# Shaping a nanobody against a bacterial polyketide cyclase

The target is a bacterial polyketide cyclase, or possibly one domain of it. Its binding site combines a largely hydrophobic helical surface with neighbouring strands and loops rich in polar groups.

Target sequence: MKSSTLTAQFPCDCKTVWDIVTNNENFEWRSDLSKIKIIDENRFDEYTRNGFVTHFRITAKEPYREYRFDMENQNMRGHWSGIFESCDGGTQIIFTEEVQVKNPIMNLFVKGYLKKQQTKYITDLREVIEKL

Starting nanobody sequence: EVQLVESGGGLVQAGGSLRLSCAASGFTFSDYAMYWYRQAPGKQRVVVASIDFDGNTYYSNSVKGRFTISRDNAKNTVYLQMNSLKPEDTAVYYCARLPGLNEYDKDHWGQGTQVTVSS

The predicted pose of the binder on its target:
Amino acid sequence: MKSSTLTAQFPCDCKTVWDIVTNNENFEWRSDLSKIKIIDENRFDEYTRNGFVTHFRITAKEPYREYRFDMENQNMRGHWSGIFESCDGGTQIIFTEEVQVKNPIMNLFVKGYLKKQQTKYITDLREVIEKL
Amino acid sequence: EVQLVESGGGLVQAGGSLRLSCAASGFTFSDYAMYWYRQAPGKQRVVVASIDFDGNTYYSNSVKGRFTISRDNAKNTVYLQMNSLKPEDTAVYYCARLPGLNEYDKDHWGQGTQVTVSS
Repeated sequence: MKSSTLTAQFPCDCKTVWDIVTNNENFEWRSDLSKIKIIDENRFDEYTRNGFVTHFRITAKEPYREYRFDMENQNMRGHWSGIFESCDGGTQIIFTEEVQVKNPIMNLFVKGYLKKQQTKYITDLREVIEKL
Repeated sequence: EVQLVESGGGLVQAGGSLRLSCAASGFTFSDYAMYWYRQAPGKQRVVVASIDFDGNTYYSNSVKGRFTISRDNAKNTVYLQMNSLKPEDTAVYYCARLPGLNEYDKDHWGQGTQVTVSS
């Protein structure tokens, strides 16, 4: 598996950031998504703007501390985690994503793709927080 | 629509050099890794070089040290500088864009450009 870890700080309390990150009913802050389909309490599907689907299964949900899920689509499978900590001036989150691609030629560049996706996610999250 | 157009192929003597170009359109070029493949007569298409959007590169063992892949995101173009060419480098060379992690899209290929290396 290839992994990417980014740390970001946000100028609001852990509860506020947590509620945004874990609310699958309100995903409009995500610039990459057109739809989230809630399957049950632990499963949801994300759709890109072109209709590509990724399947998610929540594996840990410790309020304001730790959020984890597994993901799978036709190109990859993986694990995502967010570790939440209070810090001076707000909340720090450590984002880790681990992915195994089904096409081995892509393995060399998976880390770059993950970093790009994580950066977009963090940028979107900062923007919605700034509008509060 | 995704389009990839290769150019720069031709006939060259062993030991010579060629530079291939691939002009890309119909997608955000800077978001994708780009690949050069080749297909010798009667063989399967194989990857020879690739470059991601951060400029990291991969080379097959058969071309490492002789070929250099590069990209110019302002021109939506990927290049393959081929030095010290050998007769076994004779093939049709294809530019490719593979799908990202969150895409249905399949591999996209150019029409190819012939490289022939004479002894």

Numbering runs sequentially along each chain, without an antibody scheme. Initially, the nanobody's CDR1 and CDR2 loops meet the target's helical surface around Phe109, Tyr113 and Lys116, while CDR3 reaches across to target Phe52, Asn73, Gln74 and Asn75.

All structures and outcomes here are computed predictions, and none has been confirmed by experiment. Every swap is made in the binder, and each mutant is compared with the working design, the best so far.

## Pro99His, Gly100Arg and Glu103Asn

Q: What happens when CDR3 takes Pro99His, Gly100Arg and Glu103Asn together?

A: The mutant ranks lower and is dropped. Originally, binder Pro99 grazes target Met106, while Gly100 and Glu103 form backbone hydrogen bonds with target Asn75. The mutant cannot be placed reliably on the target, so its contacts offer no explanation.

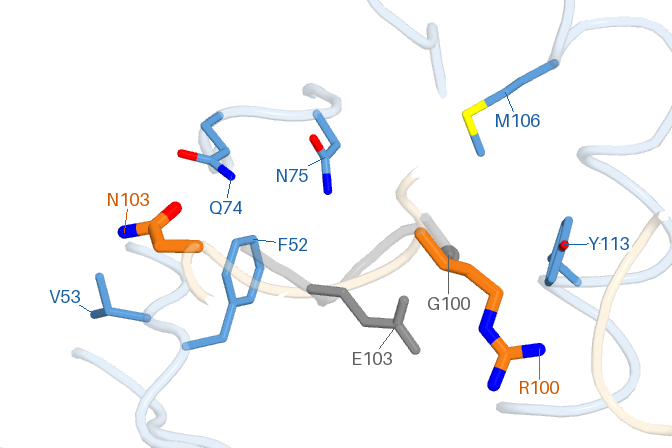
Gly100Arg and Glu103Asn are overlaid on the earlier design's pose near target Phe52, Asn75 and Tyr113, with old side chains gray, new ones orange and target residues blue. Dashes in these pictures mark polar contacts in a single prediction; only those that persist from model to model count as bonds in the text.

## Ser30Asp, Gly100Tyr and Tyr104Lys

Q: How does Ser30Asp in CDR1 fare alongside Gly100Tyr and Tyr104Lys in CDR3?

A: The combination is predicted to be harmful and is set aside. Binder position 30 loses its faint contact with target Lys116. Tyr100 keeps the backbone bond to target Asn75 and adds packing against target Tyr113. Lys104 retains target Phe52 but gives up the tyrosine's hydrogen bonds to target Gly51 and Gln74, losses that may outweigh the gain.

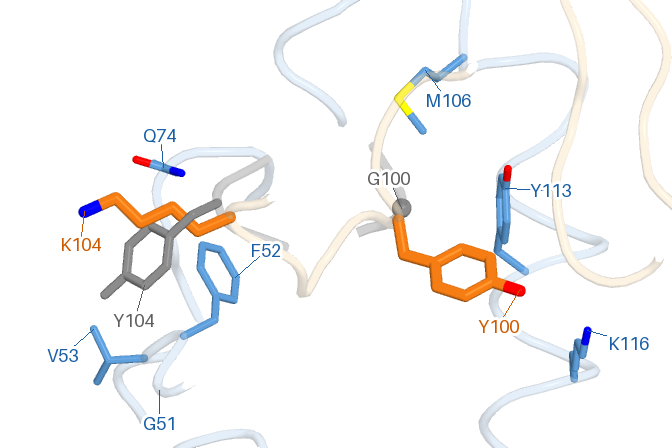
Tyr104Lys and Gly100Tyr appear with target Gly51, Phe52, Gln74 and Tyr113.

## Phe53Tyr, Leu101Ile and Tyr104His

Q: What about Phe53Tyr in CDR2, with Leu101Ile and Tyr104His in CDR3?

A: The ranking hardly moves, so the working design stands. Binder Ile101 preserves the backbone bonds to target Asn73 and Asn75 and gains contact with target Met76, Val101 and Val110. However, Tyr53 keeps only target Gly112, and His104 only target Phe52. Gains and losses may cancel.

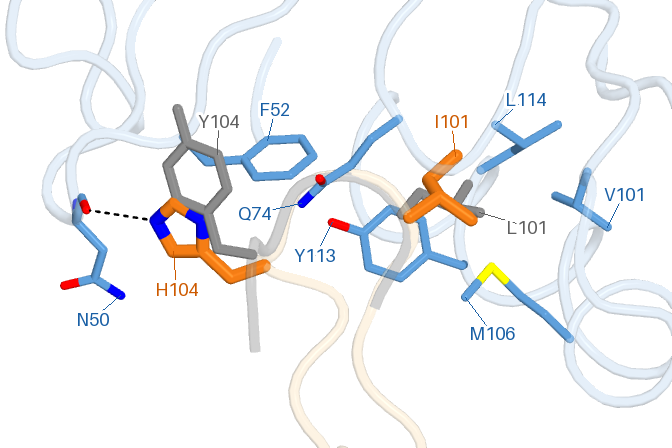
Leu101Ile and Tyr104His are drawn with target Phe52, Gln74, Val101 and Tyr113.

## Ile51Val

Q: What does Ile51Val do in CDR2?

A: It is predicted to be harmless, but is not adopted. Either side chain only brushes target Phe109, so the missing carbon probably matters little to the interface.

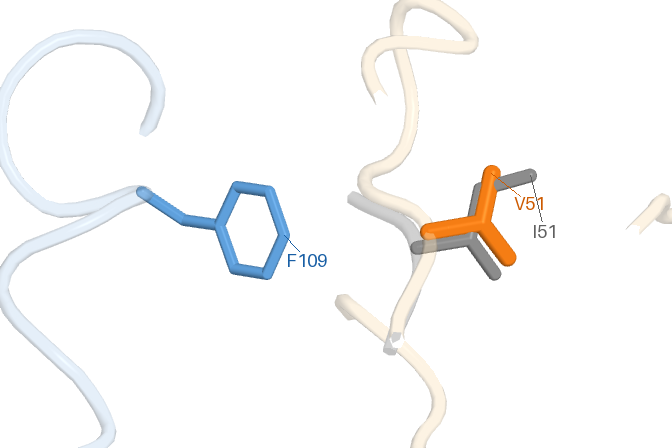
Ile51Val is shown beside target Phe109.

## Asp105Pro

Q: How does the design respond to Asp105Pro in CDR3?

A: This mutant is predicted to bind far more tightly and becomes the working design. Binder Asp105 has no consistent partner, whereas proline lightly touches target Gln74 and Asn75. Elsewhere, binder Leu98 gains target Met106 and Phe109, binder Tyr35 loses target Phe109, and framework Val47 replaces Tyr37 against target Ile105. Proline's own contact is so slight that the benefit may come from removing a charge or reshaping the loop.

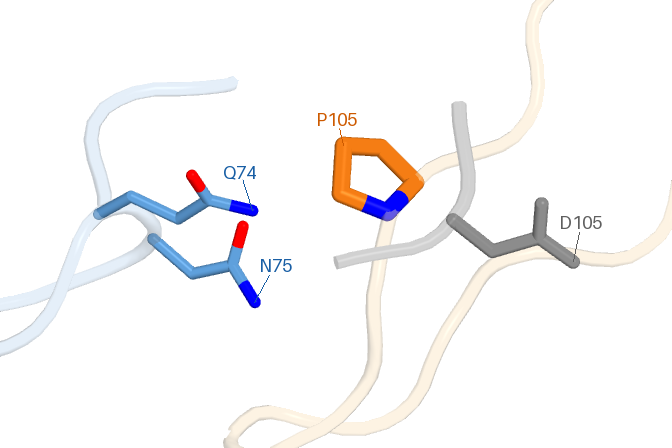
Asp105Pro appears with target Gln74 and Asn75.

## Asp31Tyr and Phe53Ile

Q: What follows from pairing Asp31Tyr in CDR1 with Phe53Ile in CDR2?

A: The pair ranks far lower and is discarded. Binder Asp31's salt bridge to target Lys116 gives way to simple packing by tyrosine. Binder Phe53 lies against target Gly112, Tyr113 and Lys116, but isoleucine scarcely reaches the lysine. The lost charge pairing, the lost aromatic surface or both could be responsible.

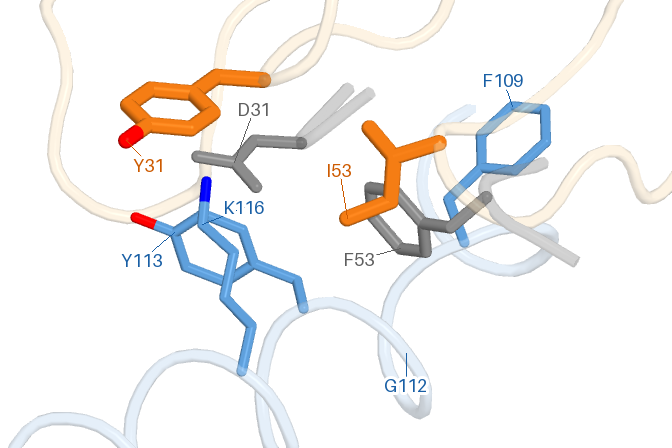
Phe53Ile and Asp31Tyr are drawn near target Gly112, Tyr113 and Lys116.

## Ile51Leu, Asp52Asn and Tyr58Trp

Q: Where do the CDR2 swaps Ile51Leu, Asp52Asn and Tyr58Trp lead?

A: Predicted binding weakens, and none is kept. Binder positions 51 and 52 meet target Phe109 much as before. Tyr58 spans target Leu108 and Phe109, while the larger tryptophan holds only Leu108, and CDR3 also loses some packing. A poorer fit along the helix is plausible, though no single swap can be blamed.

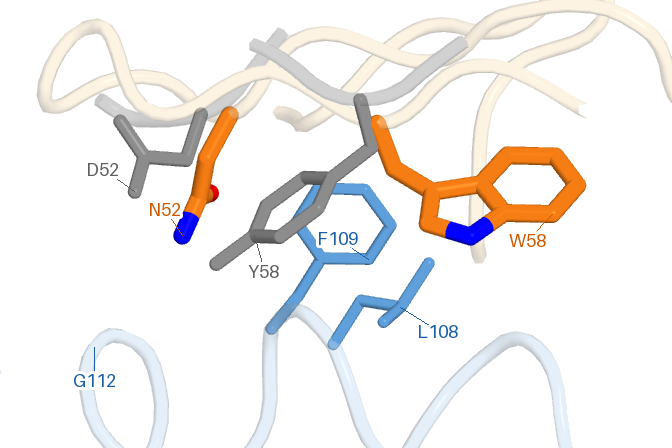
Tyr58Trp and Asp52Asn appear with target Leu108, Phe109 and Gly112.

## Leu98Gly

Q: What is the effect of Leu98Gly in CDR3?

A: It is predicted to be very harmful, so leucine stays. Binder Leu98 nestles against target Ile105, Met106, Phe109 and Tyr113, with a backbone hydrogen bond to that tyrosine. Glycine maintains none of this. Removing the side chain probably leaves a gap over the hydrophobic patch and may loosen the loop.

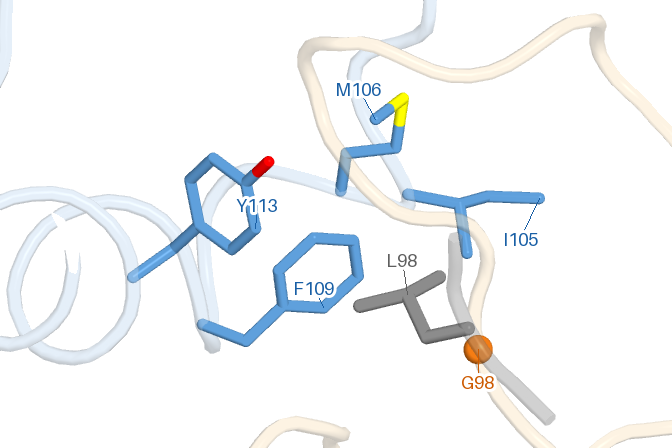
Leu98Gly is shown with target Ile105, Met106, Phe109 and Tyr113.

## Ala33Ile

Q: And what of Ala33Ile in CDR1?

A: The mutant ranks higher and takes over as the working design. Alanine contacts target Phe109 and Tyr113, with a backbone bond to the latter. Isoleucine keeps Phe109 and exchanges Tyr113 for target Met106. Meanwhile, binder Leu101 gains target Val101 and a backbone bond to Tyr113, as binder Leu98 loses its own. The branched side chain may fill this hydrophobic space more fully.

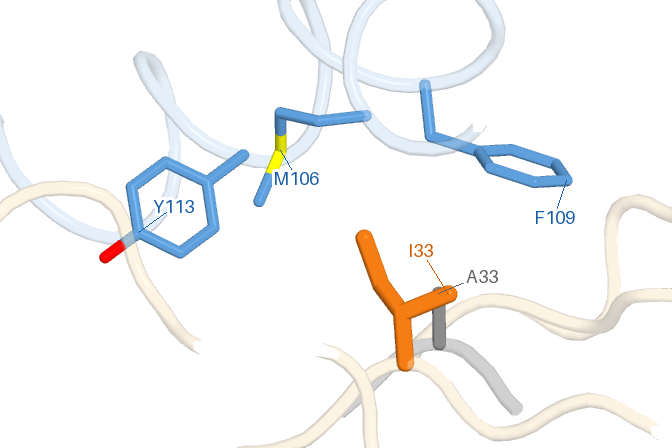
Ala33Ile is drawn with target Met106, Phe109 and Tyr113.

## Ser30Glu, Asp52Tyr and Leu101Tyr

Q: What if each CDR takes a swap, with Ser30Glu, Asp52Tyr and Leu101Tyr?

A: Much weaker binding is predicted, and the working design is unchanged. Binder position 30 still skims target Lys116. Tyr52 adds a hydrogen bond to target Phe109's backbone, and Tyr101 extends to target Val99, Leu114 and Gln117. Yet binder Asp31, Ser50 and Leu98 all lose packing along the helix. The bulky rings may push their neighbours out of place, so new contacts need not mean a better fit.

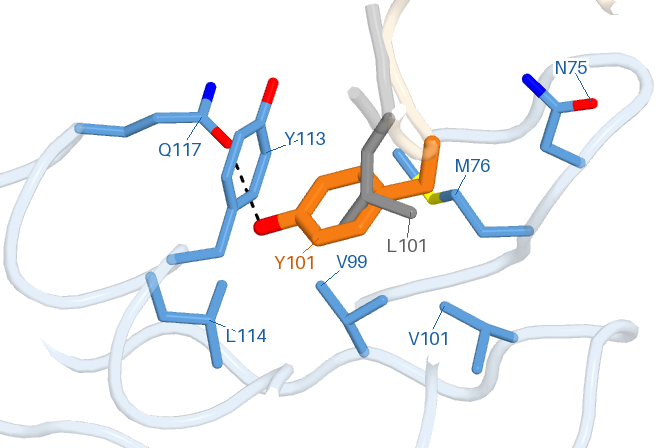
Leu101Tyr appears among target Met76, Val99, Val101, Tyr113, Leu114 and Gln117.

## Pro105Tyr

Q: How does Pro105Tyr in CDR3 compare?

A: It ranks far lower, so proline is retained. Proline rests against target Gln74, whereas tyrosine meets target Asn103 instead. Binder Ile33 also loses target Met106, and binder Leu101 loses target Val101, although other helix contacts form. A large ring here may shift how the whole nanobody sits.

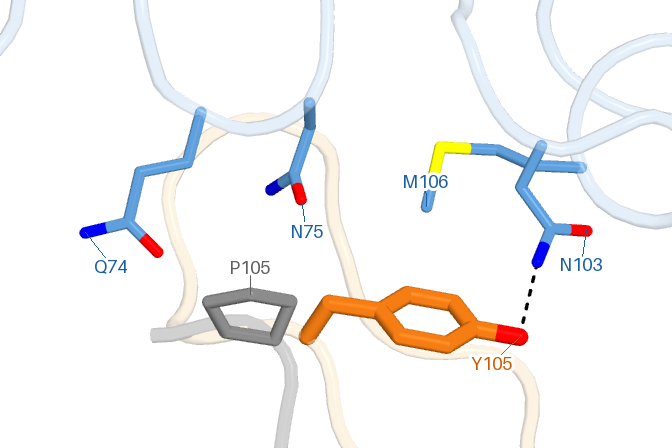
Pro105Tyr is shown near target Gln74, Asn75, Asn103 and Met106.

## Ser50Met

Q: What comes of Ser50Met in CDR2?

A: The swap is predicted to be harmful and is left behind. Serine contacts target Phe109. Methionine also reaches target Ile105, but binder Tyr35 loses its contact with that residue. The longer chain may compete for space already in use.

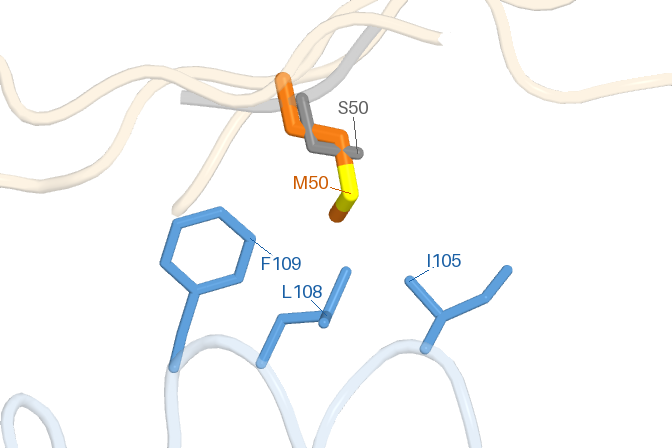
Ser50Met is drawn with target Ile105, Leu108 and Phe109.

## Tyr58His and Pro105Ser

Q: What happens with Tyr58His in CDR2 and Pro105Ser in CDR3?

A: Together they are predicted to be helpful, and both enter the working design. Binder His58 lies against target Leu108, as tyrosine does. Ser105 trades proline's packing against target Gln74 for a hydrogen bond to target Asn75. A small hydroxyl-bearing residue plausibly suits this polar edge, but the swaps' contributions cannot be separated.

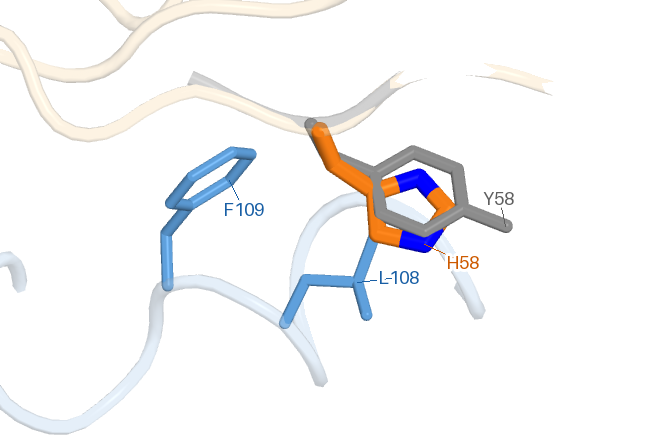
Tyr58His appears beside target Leu108 and Phe109.

## Asp54Asn and Asn102Tyr

Q: How do Asp54Asn in CDR2 and Asn102Tyr in CDR3 fare?

A: The mutant ranks about level and is not carried forward. Binder position 54 has no lasting target contact in either form. Asn102 touches target Phe52 and hydrogen-bonds to target Asn73, while tyrosine meets target Met76 and Tyr113 and bonds to target Glu97. This may be an even exchange.

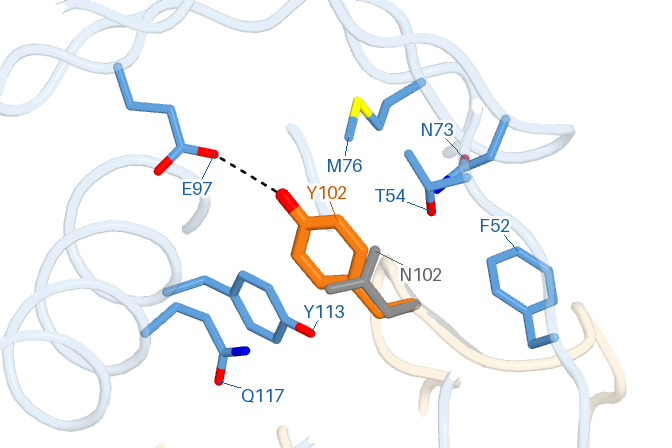
Asn102Tyr is shown with target Phe52, Asn73, Met76, Glu97 and Tyr113.

## Asn102Gly, Tyr104Pro and Ser105Pro

Q: What do Asn102Gly, Tyr104Pro and Ser105Pro do together in CDR3?

A: Tighter binding is predicted, and all are kept. Binder Gly102 gives up target Phe52 and Asn73 for a backbone bond to target Thr48. Pro104 stays against target Phe52 but loses the bond to target Gly51. Pro105 returns to target Gln74, giving up serine's bond to Asn75. Glycine permits unusual turns and proline restricts motion, so the combination may favor a fitting loop shape.

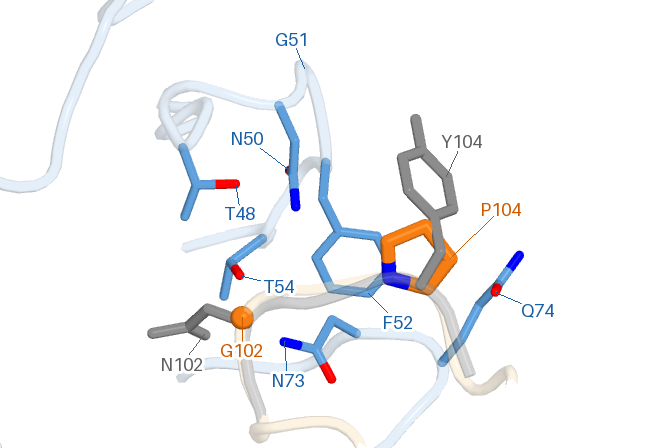
Asn102Gly and Tyr104Pro are drawn with target Thr48, Gly51, Phe52 and Asn73.

## The resulting design

The best design overall carries Ala33Ile, Tyr58His, Asn102Gly, Tyr104Pro and Asp105Pro, and ranks far higher than the starting nanobody, with a confidently predicted interface.

Final sequence: EVQLVESGGGLVQAGGSLRLSCAASGFTFSDYIMYWYRQAPGKQRVVVASIDFDGNTHYSNSVKGRFTISRDNAKNTVYLQMNSLKPEDTAVYYCARLPGLGEPPKDHWGQGTQVTVSS

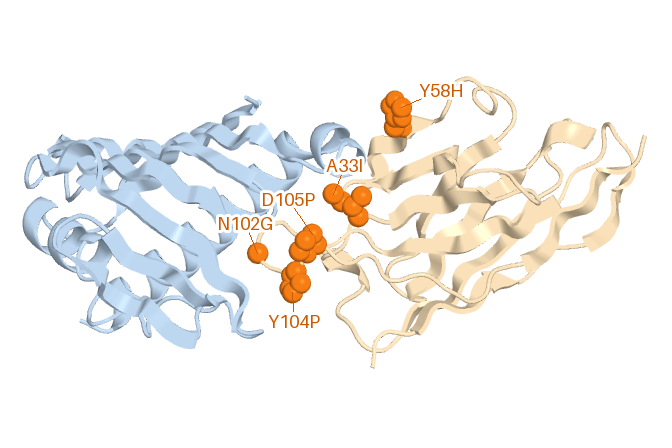
The whole final complex shows the target in pale blue and the binder in pale orange, with side chains that differ from the start as orange spheres.

## What this target wants from a binder

Over target Ile105, Met106 and Phe109, the predictions favor branched hydrophobic side chains, with single swaps supporting binder Ile33 and Leu98. Beside target Tyr113 and Lys116, they favor keeping binder Asp31's negative charge and Phe53's ring, though that evidence comes from a joint change.

In CDR3, the favored arrangement places an aliphatic residue at 101 against target Met76, Val101 and Tyr113, with backbone bonds to target Asn73 and Asn75. Binder position 105 appears to suit a compact, uncharged residue: proline far outranks aspartate and tyrosine, and serine features in an improved pair. Binder Gly102, Pro104 and His58 have support only in combinations.

The predictions argue against stripping binder Leu98 of its side chain, lengthening Ser50 to methionine, or adding bulky rings at the expense of existing packing along the target's helix.